# A nanobody against a PemK/MazF family toxin

## The starting interface

The target is a PemK/MazF family toxin of a type II toxin-antitoxin system, from an unclassified Elusimicrobiota bacterium. The sequence may be one domain of the protein.

Target: MNEGKEVRQGQIWLADLGVQEKPVTAGMHYVVVVTCDAICRIRKAVNVVAITTDHGNVLSGLPYVVEVHPHETGLPHTSKINAAQLISIANTRLVKYVGTLNPIVLDKVLTKIKIVLGFEKLP

Starting nanobody: EVQLVESGGGLVQAGGSLRLSCAASGSISGYNIRGWYRQAPGKQRVVVASIDGNGDADYSNSVKGRFTISRDNAKNTVYLQMNSLKPEDTAVYYCWLFDDYERKYWGQGTQVTVSS

The two are predicted to dock like this:
């Protein structure tokens, strides 16, 4: 059926993050793959950032968050990508491919990661 | 609240087939992703198969070509057709549902035992 879909940067997956202690994100979550394609082809693990519909609207206005829409993600609702939730997971934790971000949105996400890691300064 | 009930497990000889069913009841929101995990004694749960609201499926490498997931939305039921069964497929199989509000639901599990 699936011919072993290659995991690539910008893909959105439903992932199973397993059981974790708070405040670490646990269980099933949508994620965006942020590991570059060259490293994705070498390793069996990827770096991801969390994405959620944020029904509680707790992520609005945060400087490390990117708002994304269904046509950009394949998700049923407008969602938020939280660059502060940067996690390393095994590829076997990727449960279901959902969609792929266009390059413009992906670049915004990568810029937010740079800010979180201190490689970019706020103006 | 959503409830999931698995059925169709049992004892089968290697090379045989089983079809698991997972019926959902309760208030199920629109778009949802459904699937199966399995857990062998003393091991962590592992992903087996998933199917999205559009009918697109993903499989673990260990079951590709042998297992097929499908869904019948009119009956709120997903199926796992398991062919060419191996002793390594012996596990408790759990169905799950992930809805468009990111709520997660699990079944009670059904035992599959494959004898050599």
């Amino acid at each position: 059926m699936n011919e072993g879909k290659e995991v690539r940067q910008g893909q959105i997956w439903l992932a199973d993050l397993g059981v974790q202690e708070k405040p670490v994100t646990a269980g099933m979550h949508y994620v965006v793959v942020v590991t570059c394609d060259a490293i994705c082809r070498i390793r069996k693990a990827v770096n991801v950032v969390a994405i959620t519909t944020d029904h509680g609207n707790v992520l609005s206005g945060l400087p490390y968050v990117v708002e994304v829409h269904p046509h950009e993600t394949g998700l049923p609702h407008t969602s938020k990508i939280n660059a502060a939730q940067l996690i390393s997971i095994a590829n076997t934790r990727l449960v279901k491919y959902v969609g792929t971000l266009n390059p413009i949105v992906l670049d915004k996400v990568l810029t937010k990661i740079k800010i979180v890691l201190g490689f970019e300064k706020l103006p | 609240e959503v409830q999931l009930v698995e059925s169709g497990g049992g004892l089968v000889q290697a090379g045989g087939s089983l079809r698991l069913s997972c019926a959902a009841s309760g208030s199920i929101s629109g778009y949802n992703i459904r699937g199966w995990y399995r857990q062998a004694p003393g091991k962590q749960r592992v992903v087996v198969a998933s199917i999205d609201g559009n009918g697109d499926a993903d499989y673990s490498n260990s079951v590709k070509g042998r297992f097929t997931i499908s869904r019948d939305n009119a009956k709120n039921t997903v199926y796992l057709q398991m062919n060419s069964l191996k002793p390594e497929d012996t596990a408790v199989y759990y169905c799950w549902l992930f809805d468009d509000y990111e709520r997660k639901y699990w079944g009670q599990g059904t035992q599959v035992t494959v004898s050599s």

All structures and binding outcomes here are computed, and none is measured in an experiment. Numbering is sequential along each chain and follows no antibody scheme.

The nanobody lies across the target's strands. Binder W96 and F98 cover target L14 and M28, while binder I33 meets target L14 and K96. In the framework, Y37 hydrogen-bonds to target D16 and V47 rests against target V95. In CDR2, D52 and D58 form salt bridges with target K96. Binder Y31 and the CDR3 residues D100, Y101 and E102 reach toward the target's loops.

Each mutant is built on and compared with the reference, the best design so far. Mutations always name binder positions.

## CDR1 and CDR2

D52L replaces an aspartate that lies against target K96 and pairs with its charge. Predicted affinity decreases sharply, and the mutant has no reliable placement on the target. A hydrophobic side chain probably sits poorly beside the lysine's charged tip.

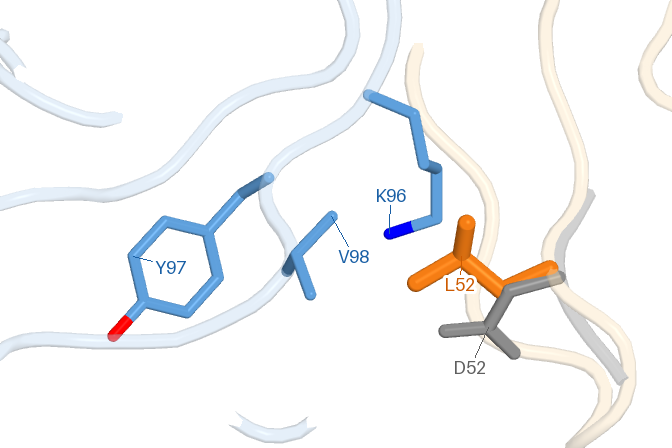
D52L is overlaid on the earlier pose near target K96, Y97 and V98, with the old side chain gray, the new one orange and target residues blue. Dashes in these pictures mark polar contacts in a single prediction; the discussion ignores those that don't recur across predictions.

Y31D changes the CDR1 tyrosine that rests on target P76. This is computed to be strongly unfavorable, leaving the binding mode uncertain. Aromatic rings stack well against proline, and a short, charged aspartate likely cannot supply that surface.

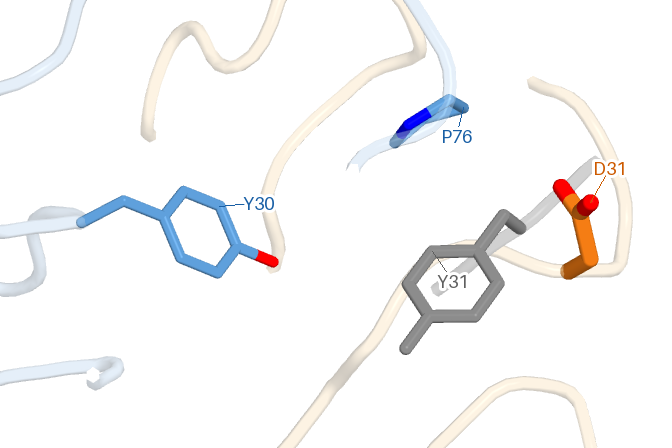
Y31D is shown with target Y30 and P76.

A57F enlarges a CDR2 alanine that only grazes target K96. Predicted binding is greatly reduced. No dependable pose emerges, so the cause is unclear, though the ring may crowd the loop or distort its shape.

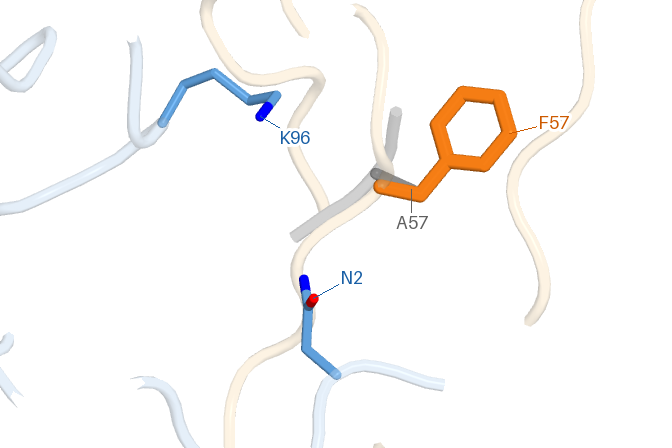
A57F is superimposed on the earlier pose beside target N2 and K96.

R34M alters a CDR1 arginine with no persistent target contact. Predicted affinity increases, and this mutant becomes the reference. The methionine also stays clear of the target, but CDR2 shifts its contacts: binder D56 and D58 gain salt bridges to target K5, D56 settles against target K96, and D52 loses its salt bridge. The benefit appears indirect, perhaps from a change in how the loops are supported.

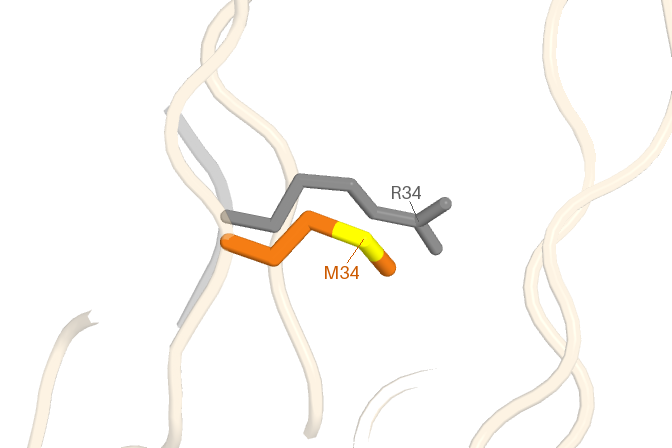
R34M is shown with no target residue near enough to draw.

I33L, S50I and D52S together change three neighbors of target K96. Binder I33 also contacts target L14, and S50 lies against target V95 and hydrogen-bonds to its backbone. The combination is predicted to be highly deleterious and cannot be placed with confidence. Isoleucine lacks serine's hydroxyl, which may matter, but the three effects cannot be separated.

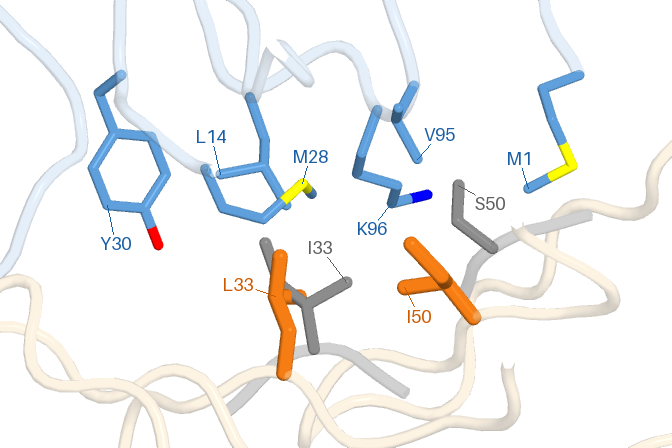
S50I and I33L appear among target residues including L14, V95 and K96.

Y31G, I33S and D56N replace the ring on target P76, the side chain against target L14 and K96, and an acid paired with target K5 and K96. Predicted affinity decreases steeply, with no trustworthy pose. Losing nonpolar surface and a charge at once is a plausible cause, although no single mutation can be blamed.

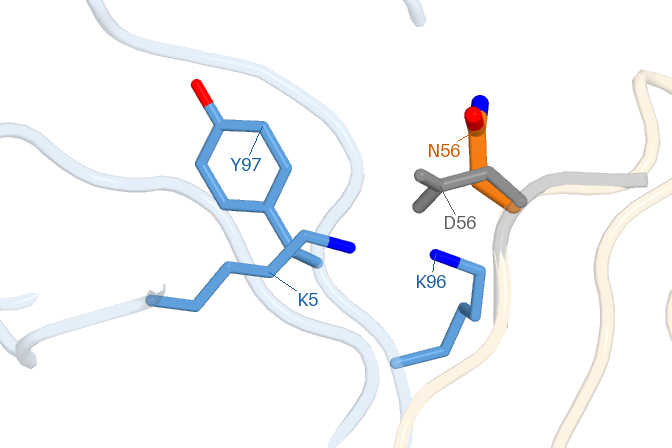
D56N is laid over the earlier pose with target K5, K96 and Y97.

## The L14 patch and the P76 loop

W96I replaces the tryptophan spanning target L14, M28 and V95. The mutation is computed to be unfavorable. Isoleucine only brushes target M28, binder Y37 loses contact with that methionine, and binder E102 loses a hydrogen bond to target T53. In this background, the smaller side chain seems to leave the patch less well covered.

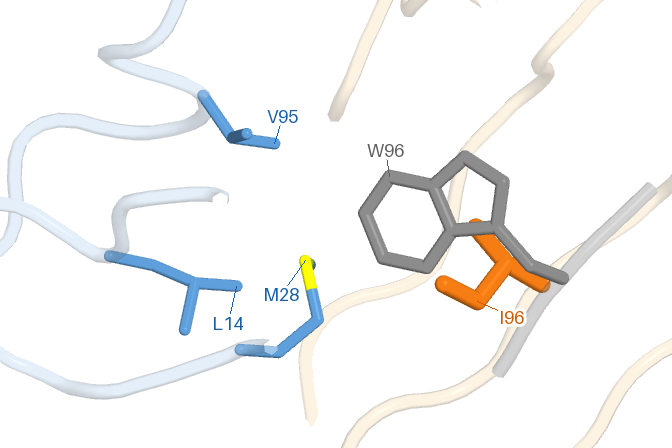
W96I is shown facing target L14, M28 and V95.

Y31E, D56E and D100N change the contact with target P76, the salt bridges to target K5 and K96, and an aspartate that meets target P76 and hydrogen-bonds to target H77. Predicted binding is reduced. Binder E31 and E56 retain only marginal contact, while N100 stays on target P76 and has a backbone hydrogen bond to target H77. Binder D58 loses its bridge to target K5. A restored bridge from binder D52 to target K96 and a new contact between binder K64 and target E3 apparently do not compensate. Keeping the charge at position 56 does not keep its salt bridges here.

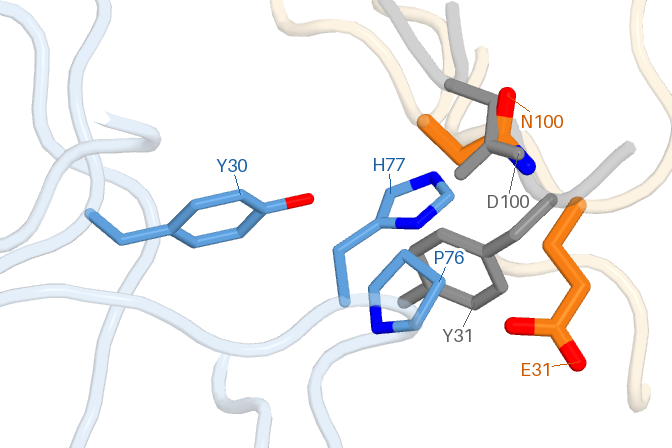
D100N and Y31E are drawn with target Y30, P76 and H77.

F98L changes the CDR3 phenylalanine lying against target L14, M28 and Y30. The predicted effect is severely deleterious, and no convincing pose remains. Leucine is hydrophobic too, so the ring's reach and flat shape are probably what this spot needs.

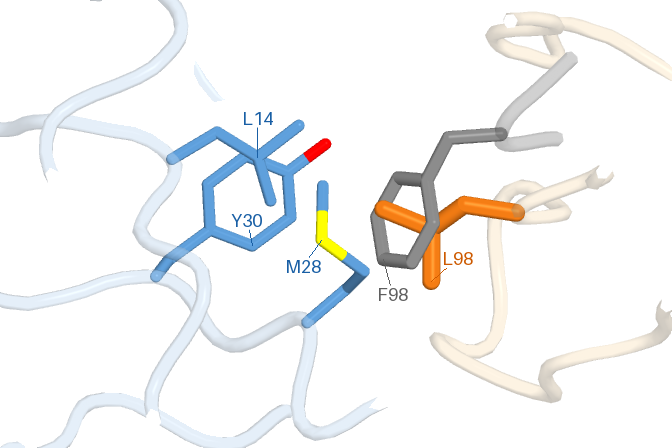
F98L is shown beside target L14, M28 and Y30.

Y31V puts a small branched residue in place of the tyrosine on target P76. Predicted affinity decreases. Valine still contacts the proline and binder Y101 gains contact with target H77, but binder Y37 loses its hydrogen bond to target D16 and its contact with target M28. A small nonpolar group seems only a partial substitute for the ring.

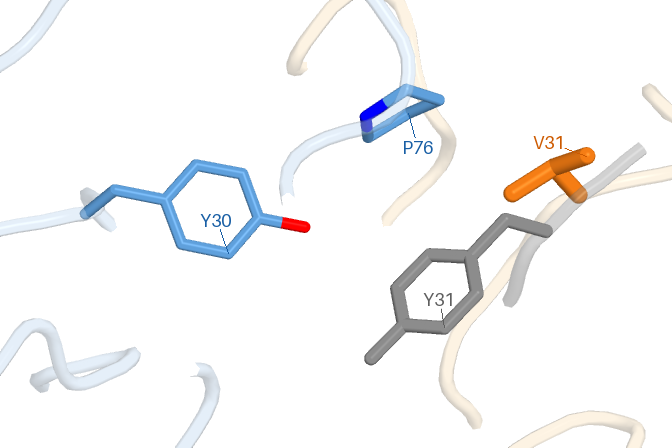
Y31V appears with target Y30 and P76.

I33P replaces the isoleucine that meets target L14 and K96. This is computed to be very unfavorable, and the nanobody's position becomes uncertain. Proline removes a backbone NH and restricts the chain, so it may disturb CDR1 as well as reduce side-chain contact.

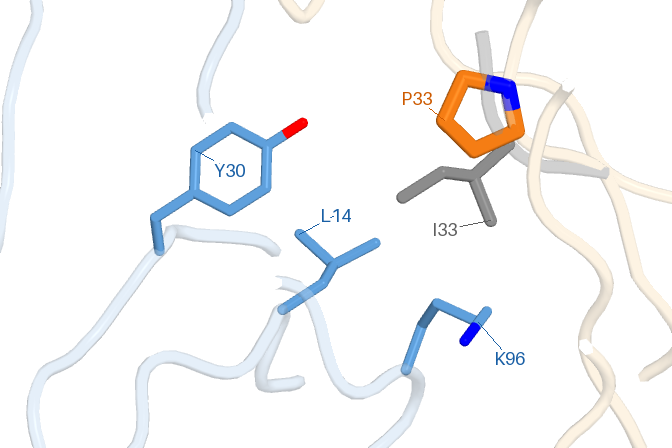
I33P is overlaid on the earlier pose near target L14, Y30 and K96.

## CDR3 and the strand from M28 to Y30

K104L changes a lysine resting against target M28. Predicted binding is improved, and the mutation joins R34M in the reference. Leucine keeps the same partner, with no contact changes elsewhere. It likely offers the methionine a nonpolar surface without bringing a charge along.

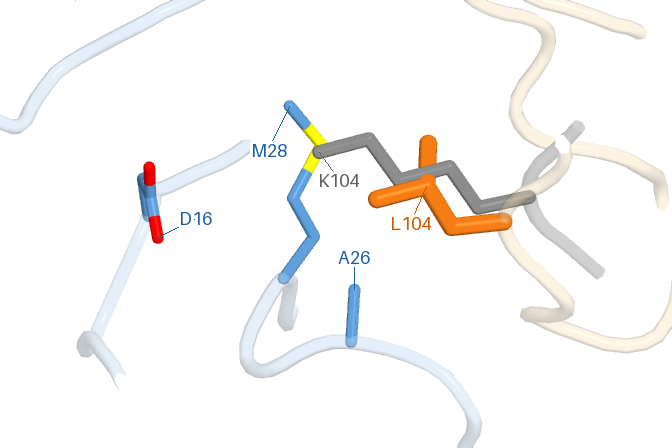
K104L is shown with target D16, A26 and M28.

F98I substitutes isoleucine for the ring against target L14, M28 and Y30. Predicted affinity decreases by a large margin. Isoleucine holds on to target L14 and M28 but misses Y30, and binder E102 loses its hydrogen bonds to target T53, although binder D52 regains its salt bridge. Together with F98L, this suggests that an aliphatic side chain cannot span the patch as phenylalanine does.

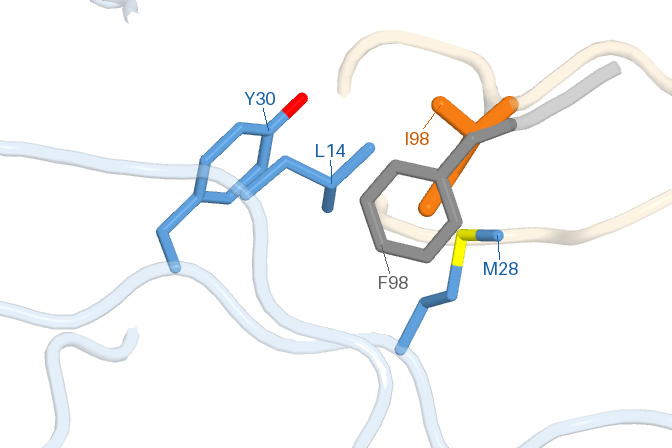
F98I is drawn against target L14, M28 and Y30.

I33R, D58N and Y101D alter the contact with target L14 and K96, an aspartate engaging target W13, K96 and the Y97 backbone, and a tyrosine on target H55. Predicted binding is drastically reduced, with no credible pose. Adding a positive charge near target K96 while removing a negative one could be responsible, but the mutations are not tested separately.

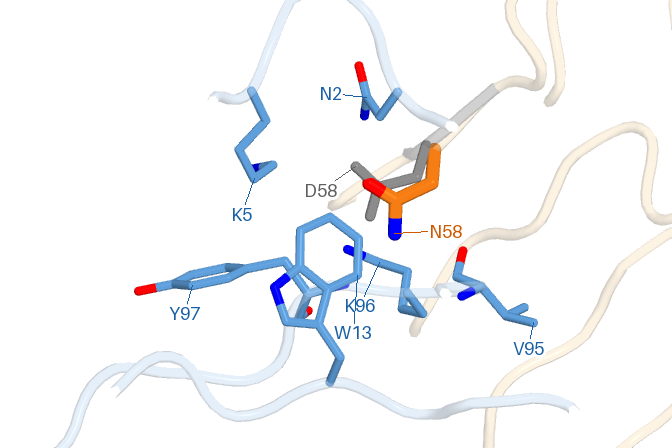
D58N is superimposed on the earlier pose among target residues including K5, W13, K96 and Y97.

G30R, W96I and Y101E change a glycine with no lasting target contact, the tryptophan over target L14, M28 and V95, and the tyrosine on target H55. The set is predicted to be beneficial, and all three enter the reference. Binder R30 makes no stable contact, I96 skims target M28, and E101 lightly touches target H55 and H77. Binder D100 trades its earlier contacts with target H77 for a backbone hydrogen bond, and E102 loses its bond to the target T53 backbone. These contacts do not explain the gain. W96I alone is computed to be unfavorable before K104L is present, so either its effect depends on context or its companions outweigh it.

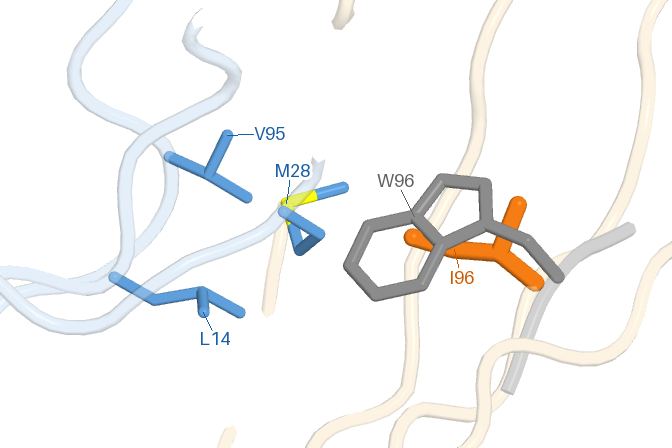
W96I is shown with target L14, M28 and V95.

E102T shortens and neutralizes a glutamate that now lies against target Y30. The mutation is computed to be strongly unfavorable and yields no well-defined pose. Threonine may be too short to reach the tyrosine, or its branching may alter CDR3.

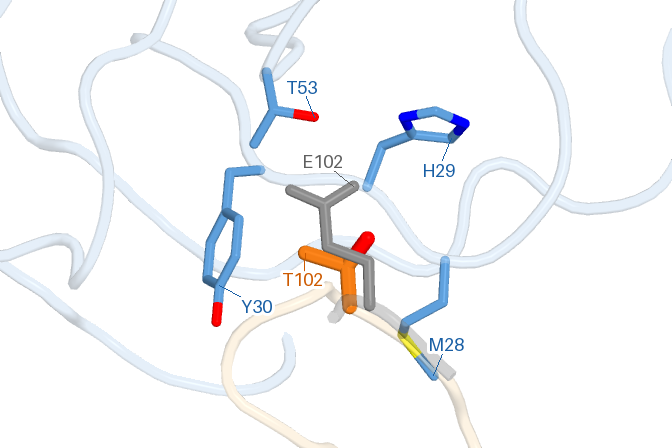
E102T is laid onto the earlier pose near target M28, H29, Y30 and T53.

E102F places a ring at the same contact with target Y30. Predicted affinity decreases. Phenylalanine touches target Y30, T52 and T53, and binder I33 also reaches target Y30, so more contact need not mean better predicted binding. Both substitutions remove the carboxylate, which may suit this partly polar edge better.

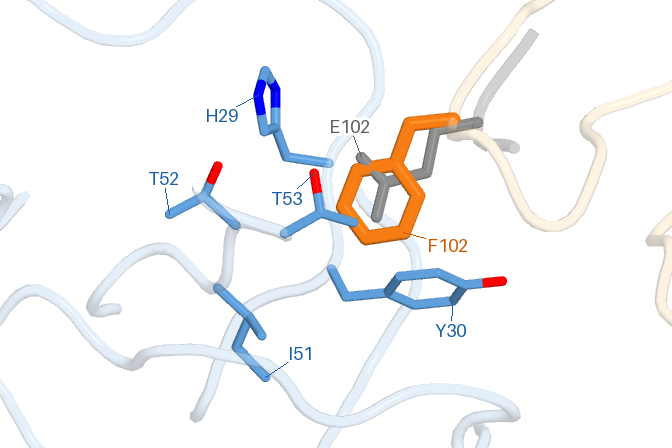
E102F appears with target H29, Y30, I51, T52 and T53.

## The whole interface

The best design carries G30R, R34M, W96I, Y101E and K104L. Its predicted binding is greatly improved over the start, and its modelled interface is moderately confident.

Final nanobody: EVQLVESGGGLVQAGGSLRLSCAASGSISRYNIMGWYRQAPGKQRVVVASIDGNGDADYSNSVKGRFTISRDNAKNTVYLQMNSLKPEDTAVYYCILFDDEERLYWGQGTQVTVSS

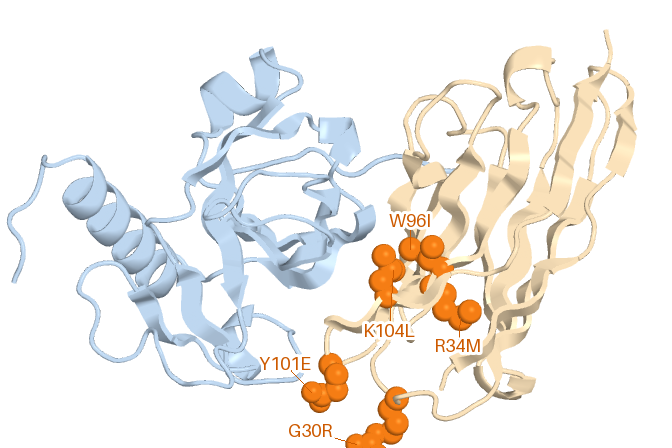
The final complex shows the target in pale blue and the binder in pale orange, with side chains that differ from the start as orange spheres.

The predictions favor nonpolar cover for target L14, M28 and Y30, with an aromatic ring at binder 98, isoleucine at 33 and leucine at 104. Binder Y37 and V47 flank this patch. Position 96 can be smaller than tryptophan, though that is supported only in the final combination.

Around target K5 and K96, the favored design keeps a small, acidic CDR2. Binder D56 and D58 make the salt bridges, D52 lies alongside, and S50 and D58 hydrogen-bond to the target backbone. Elsewhere, the predictions prefer tyrosine at binder 31 against target P76, glutamate at 102 beside target Y30, and methionine over arginine at 34, away from the target.

They disfavor leucine at binder 52, a bulky ring at 57, proline at 33, smaller replacements for the rings at 31 and 98, and threonine or phenylalanine at 102.